Side-chain replacements in a minibinder against a LytTR family regulator

The starting design is a 64-residue minibinder that lays its second helix against a LytTR family transcriptional regulator from Pedobacter sp., with additional contacts from its first helix.

Target sequence, possibly a single domain: MLFNKIYMNSIQLPGYANLTAIKLIVWLEGEANYTRVHYQDGTTTLVTKSLNHFEQYGHFVRVHRSIMVNSVYVHEFTSNKGRSGLLRLSTGTRVPVSRTHLPMVGSLFGVKQ

Starting binder sequence: MKFPMGPLAEYYLRNAARIARKFVEAVERGESEELVEMFFRVVLSFASVSLDQYAEEIEQRLAQ

This is the structural model for those sequences.
Amino acid sequence: MLFNKIYMNSIQLPGYANLTAIKLIVWLEGEANYTRVHYQDGTTTLVTKSLNHFEQYGHFVRVHRSIMVNSVYVHEFTSNKGRSGLLRLSTGTRVPVSRTHLPMVGSLFGVKQ
Amino acid sequence: MKFPMGPLAEYYLRNAARIARKFVEAVERGESEELVEMFFRVVLSFASVSLDQYAEEIEQRLAQ
């Protein structure tokens, strides 16, 4: 069975007519019923869909209740005694990894012992 | 060593290959479907972005 995700190079953000190249999107931040889209150039846009809307795209990995990251921007993962974790993105941004997501994120992005 | 694309597309492709190895290893070890799927998602993400980057480089060369 193929995995149930979309791997397009471009997406139409909710509320915007033009396509946005996925490679320009670094990470997504949930703000109640909105999602703030963080771009490579440091700018953001606010879209009127929750973070769950973006689960359909395979590029985005949920790492926190309110955070998804574009996997191609993950540079480094560190764990804080198995209770929490931190992802450093190639843009320099640091995002927290919640305890629930630690096993998966550690397996995906952790270095071998 | 020379790649047929620029350094950014090469970076993405090298990462796709690295994660593809982890994906194969996860399958061979009988890891959970969830973990195997996540590795595959990362492989596809790097590969698709590498292709997009390479296509952009070609378009820019042809526009000269």

Early in helix 2, binder L35, M38, F39 and V42 cover a hydrophobic patch formed by target V61, M104 and L108. The helix then passes target Y7, H59 and V72 and reaches K23 with a group of polar side chains. All structures and outcomes here come from prediction, not measurement. Each variant is made from and compared with the baseline, the best design so far, and replacements always refer to the binder.

F46M replaces a helix 2 phenylalanine that rests on target V72. Computed binding goes down sharply. The methionine touches target S71 and V72, while binder E37 and R41 lose their packing against target F3 and K5. A flexible chain may support this surface less well than a rigid ring.

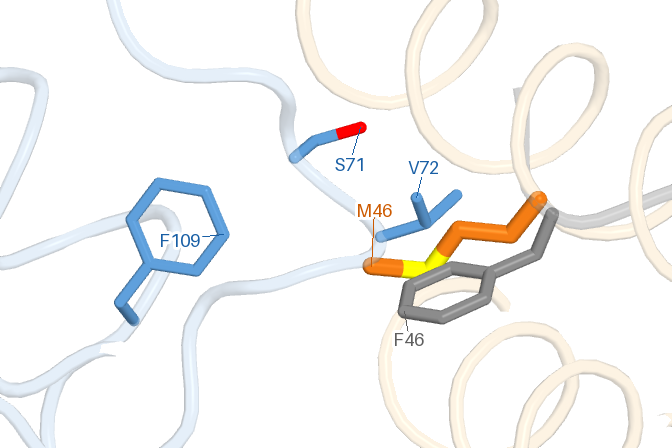
F46M near target S71, V72 and F109, with the old side chain gray, the new one orange and target residues blue. In every panel, a dashed line is a polar contact in that particular model; the discussion ignores those that don't recur across predictions.

F40Y+V42M+S45H changes residues that touch, respectively, target F3, the S71 and L108 pair, and H59. The combination is computed to be unfavorable. Binder M42 additionally reaches target F109 and H45 hydrogen-bonds to target N70, but binder S48 and Q53 lose their hydrogen bonds to target H59 and K23. Added bulk may disturb the seating of the helix, although no single replacement can be blamed.

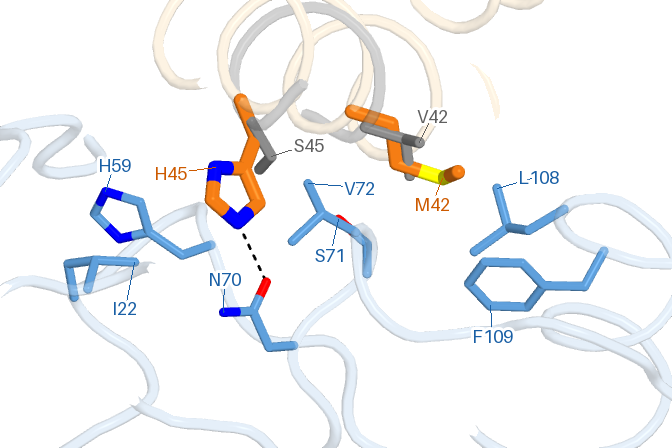
S45H and V42M among target H59, N70, S71, L108 and F109.

V42F puts a ring in place of the valine lying against target S71 and L108. It is expected to reduce affinity greatly. The phenylalanine keeps both partners and adds target V61 and F109, so the contacts alone do not explain the loss. The space may simply suit a small side chain.

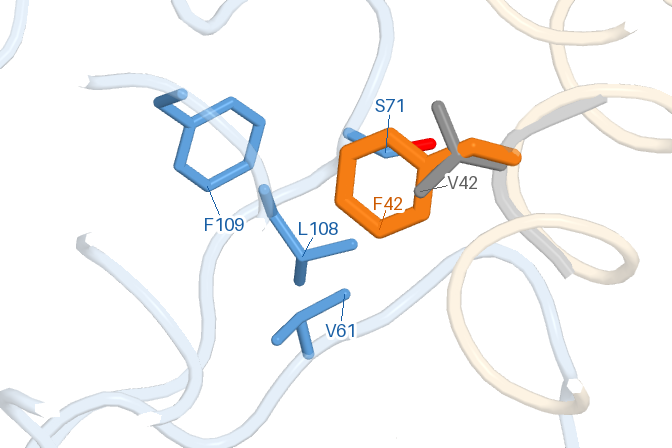
V42F with target V61, S71, L108 and F109.

R41N removes an arginine that lies against target Y7 and the similarly charged K5, and hydrogen-bonds to the target backbone at G58 and F60. Computed binding is essentially unchanged, and the replacement is not kept. The asparagine hydrogen-bonds to target Y7 and touches G58. This, with relief of charge repulsion, may offset the lost backbone bonds.

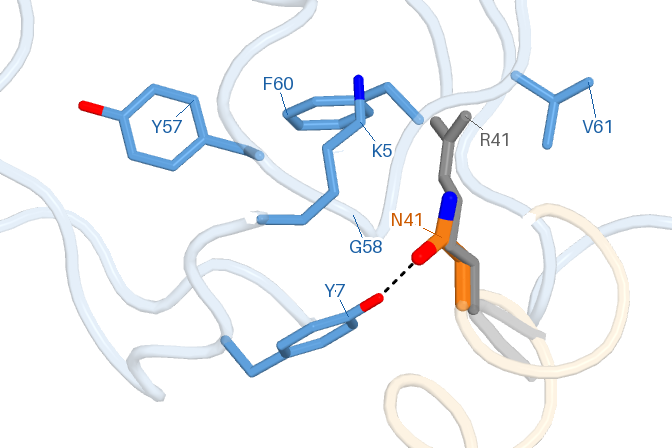
R41N beside target K5, Y7, G58 and F60.

R41N+S48F+V49D repeats that replacement while changing the serine bonded to target H59 and the valine touching target K23. The set is computed to be strongly unfavorable. No reliable binding arrangement emerges. Since R41N alone is neutral, suspicion falls on the other two, which remove a hydrogen-bonding group and put charge at a packing position.

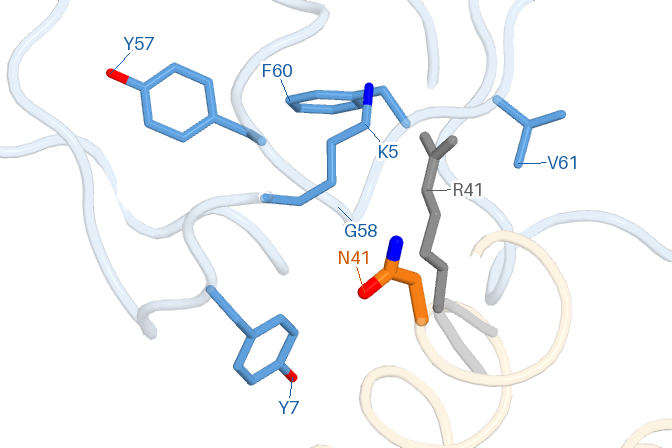
The R41N site of this variant, near target K5, Y7 and G58.

Y12R+E34Q+E56K alters the helix 1 tyrosine on target V72, a glutamate on target M104, and a glutamate salt-bridged to target K23. A large reduction in affinity is expected. The binder cannot be placed with confidence. Lysine facing target K23 could be repelled, and arginine is a poor partner for valine, but these effects are not separated.

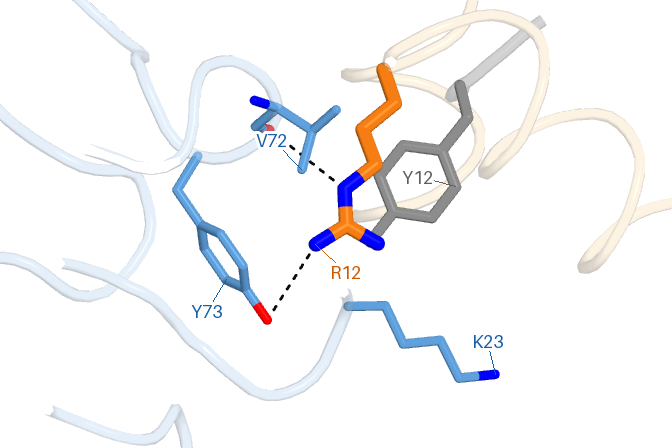
Y12R with target K23, V72 and Y73.

L44P replaces a leucine in the middle of helix 2 that contacts target Y7. Computed binding falls steeply, and the position of the binder becomes uncertain. Proline lacks the backbone hydrogen needed for helical bonding and probably distorts the main binding helix.

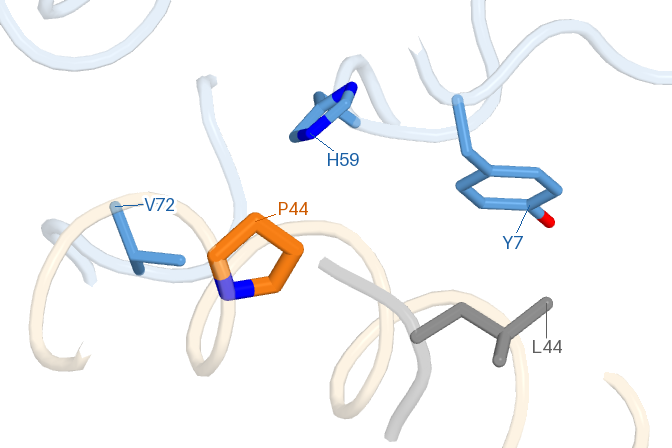
L44P laid onto the baseline pose, near target Y7, H59 and V72.

M38L changes the methionine nestled among target V61, M104 and L108. The replacement is computed to be highly unfavorable. Leucine retains the same partners, but binder L35 loses touch with target M104. The patch may need the reach and flexibility of an unbranched chain.

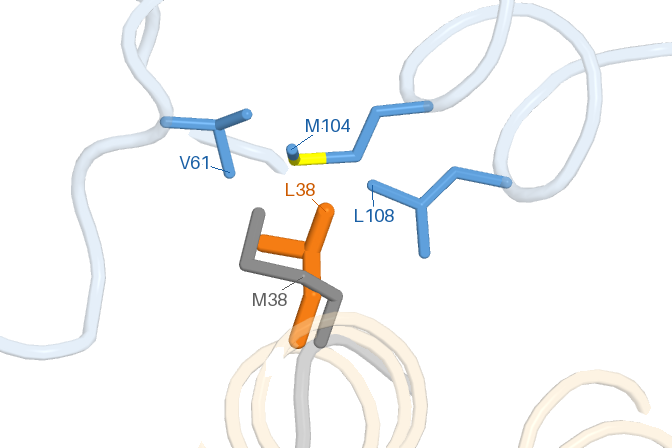
M38L against target V61, M104 and L108.

Y12F removes the hydroxyl from the ring that sits on target V72. This is expected to enhance affinity, and the variant becomes the baseline. The ring still meets target V72, while binder E37 no longer touches target F3. No new contact explains the gain, though a wholly nonpolar ring may be better suited to the neighboring valine.

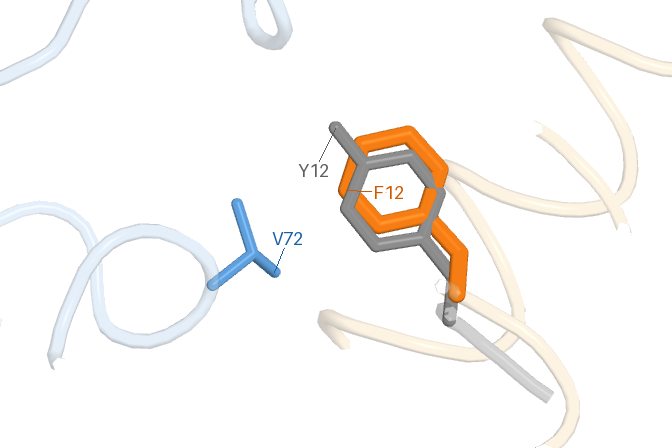
Y12F next to target V72.

With Y12F in place, E37L+S45Y+Q53Y changes residues that touch target L2, rest on target H59 and hydrogen-bond to target K23, respectively. Computed binding goes down. Binder Y45 bonds to target N70, but L37 and Y53 find no lasting partner. The binder shifts, separating its E34 from target M104 and its M38 from target V61. As in the variant containing S45H, a ring at position 45 may gain local contacts at a cost elsewhere, although neither variant isolates it.

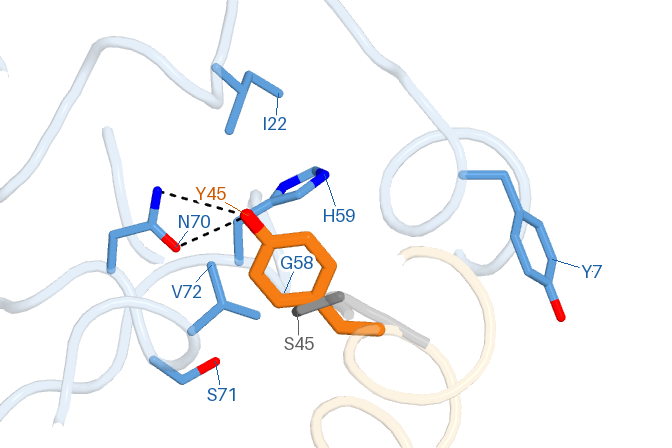
S45Y near target H59, N70 and V72.

E34M+V49Y+E56Q replaces the glutamate on target M104 together with the valine and glutamate that engage target K23. Affinity is expected to drop markedly. Binder Y49 hydrogen-bonds to target N70 and the backbone of I22 and K23. However, binder M34 has no stable contact, Q56 only grazes target K23, and the hydrogen bonds from binder S48 and Q53 disappear. Losing these bonds and the salt bridge plausibly outweighs what the tyrosine adds.

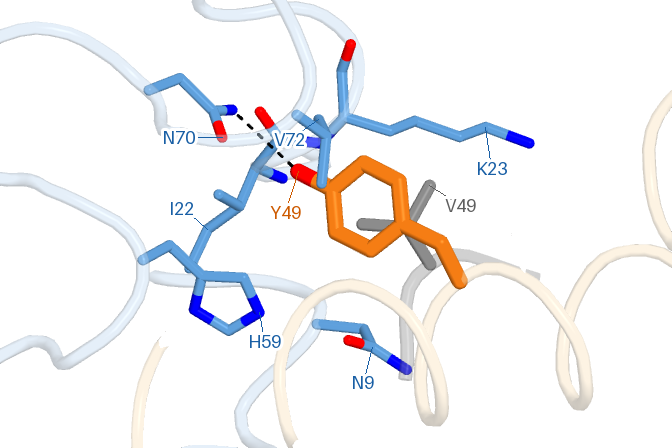
V49Y among target I22, K23, N70 and V72.

F39L exchanges the ring lying on target L108 for a smaller aliphatic side chain. The result is computed to be about neutral, so the baseline stands. Leucine still contacts target L108, and binder K22 and S45 gain hydrogen bonds to the target backbone at S107 and G58. An aromatic ring appears dispensable here.

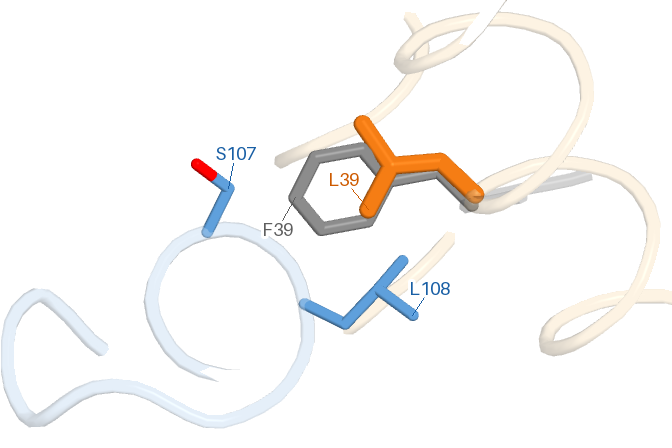
F39L beside target S107 and L108.

L35F enlarges the leucine that meets target M104 and S107. Computed binding goes down by a wide margin. No dependable model of the complex results, so crowding at this end of helix 2 is only a possible explanation.

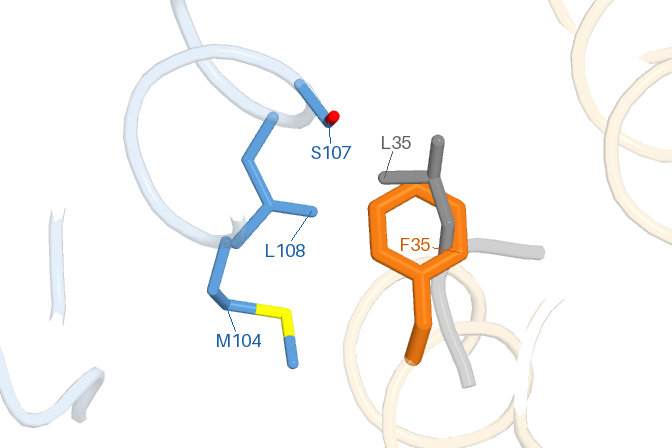
L35F with target M104, S107 and L108.

R41D reverses the charge of the arginine, which in this baseline lies near target K5, touches Y7 and bonds to the F60 backbone. The reversal is expected to reduce affinity. Aspartate forms a salt bridge with target K5 and a hydrogen bond with Y7, yet binder S45 and S48 let go of target H59, and binder V49 leaves target K23. The local charge pairing seems to come at the expense of contacts farther along the helix.

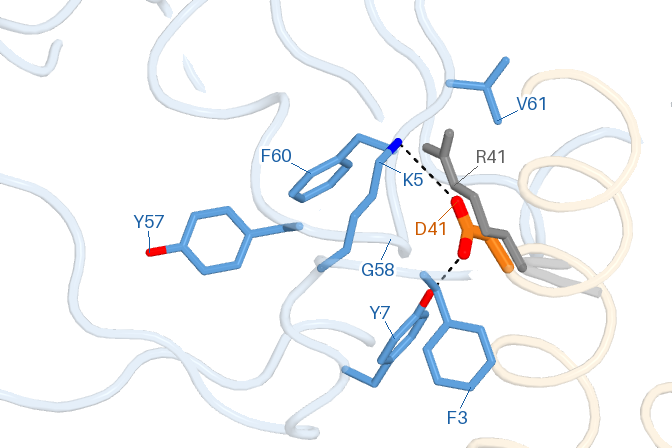
R41D near target K5, Y7, G58 and F60.

F39L+L44M+L51A changes the phenylalanine on target L108, the leucine on target Y7, and a leucine with no consistent target contact. Computed binding goes up, and all three join Y12F in the baseline. Binder L39 and M44 keep those partners, while A51 remains uninvolved. The backbone bonds seen with F39L alone return, and binder R41 loses its bond to target F60. Because F39L alone is neutral, the gain probably involves L44M, L51A or the combination; methionine may, for example, adapt better to the ring of target Y7.

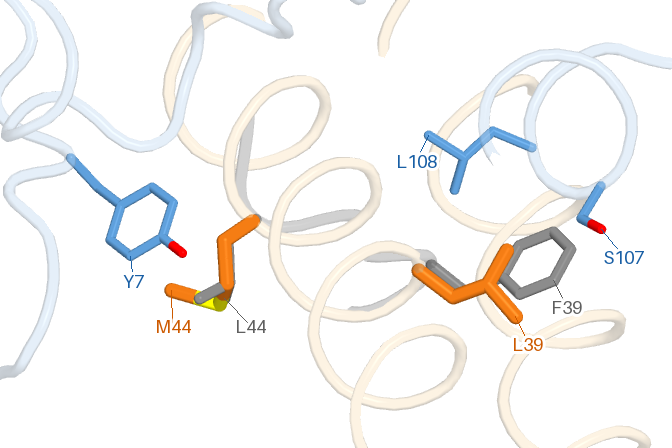
F39L and L44M with target Y7, S107 and L108.

E25S+M38Y+V49S replaces a helix 1 glutamate now salt-bridged to target K112, the methionine in the hydrophobic patch, and the valine on target K23 and V72. This variant is computed to be very unfavorable. The salt bridge disappears, binder Y38 keeps the methionine's partners, and binder S49 merely brushes target N9 and V72. Binder S48 and Q53 also lose their hydrogen bonds. Lost charge pairing, altered shape and thinner packing could each contribute.

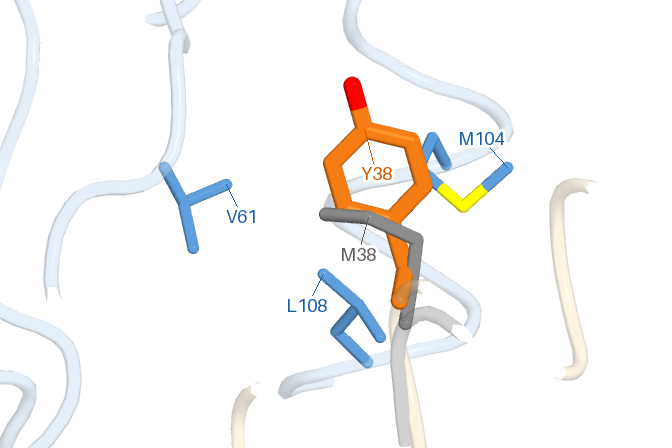
M38Y against target V61, M104 and L108.

A9S adds a hydroxyl to a helix 1 alanine that has no persistent contact with the target. It is expected to reduce affinity and is not kept. The serine also lacks a partner, while binder Y11 gains contact with target H75 and binder K22 bonds to the backbone of target G110. These contacts do not account for the decline, which might reflect serine's weaker preference for helices.

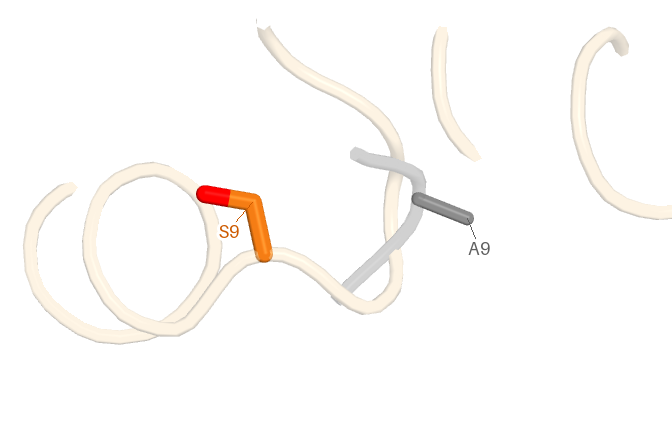
A9S with the old binder laid onto the new pose and no target residue near enough to draw.

The best design overall is Y12F+F39L+L44M+L51A, which has a confidently modelled interface and is expected to bind more strongly than the starting design.

Final binder sequence: MKFPMGPLAEYFLRNAARIARKFVEAVERGESEELVEMLFRVVMSFASVSADQYAEEIEQRLAQ

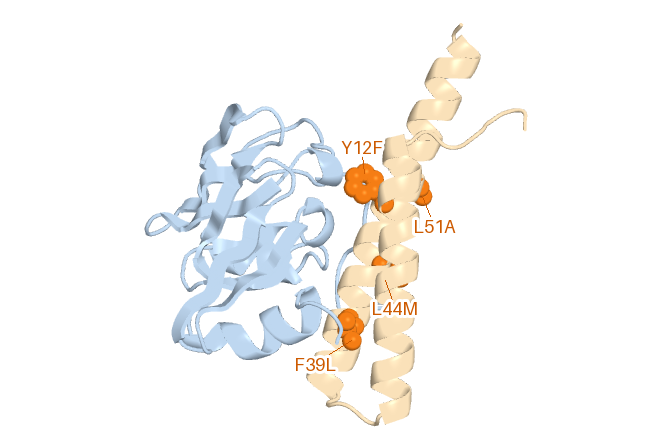
The whole final complex, with the target pale blue, the binder pale orange and side chains that differ from the start as orange spheres.

The predictions favor an unbroken second helix with closely fitted nonpolar side chains. On the binder, this means leucine at 35 and methionine at 38 against the target patch around M104 and L108, leucine or phenylalanine at 39, and a compact valine at 42 by target S71. Target V72 is best served by phenylalanines at binder positions 12 and 46, alongside valine at 49. Target Y7 accepts leucine or methionine at binder position 44, with methionine present in the best design, and arginine or asparagine at 41.

The favored polar arrangement keeps small serines at binder positions 45 and 48 beside target G58 and H59, and binder D52, Q53 and E56 around target K23. From helix 1, binder K22 reaches the target backbone at S107 and L108, and E25 pairs with target K112. The predictions argue against proline within helix 2, larger side chains at 35 and 42, leucine at 38, methionine at 46, aspartate at 41 and serine at 9, and, less certainly, against rings at 45 and 49. Variants that gain new contacts while giving up hydrogen bonds to target H59 or K23 are consistently computed to bind less well.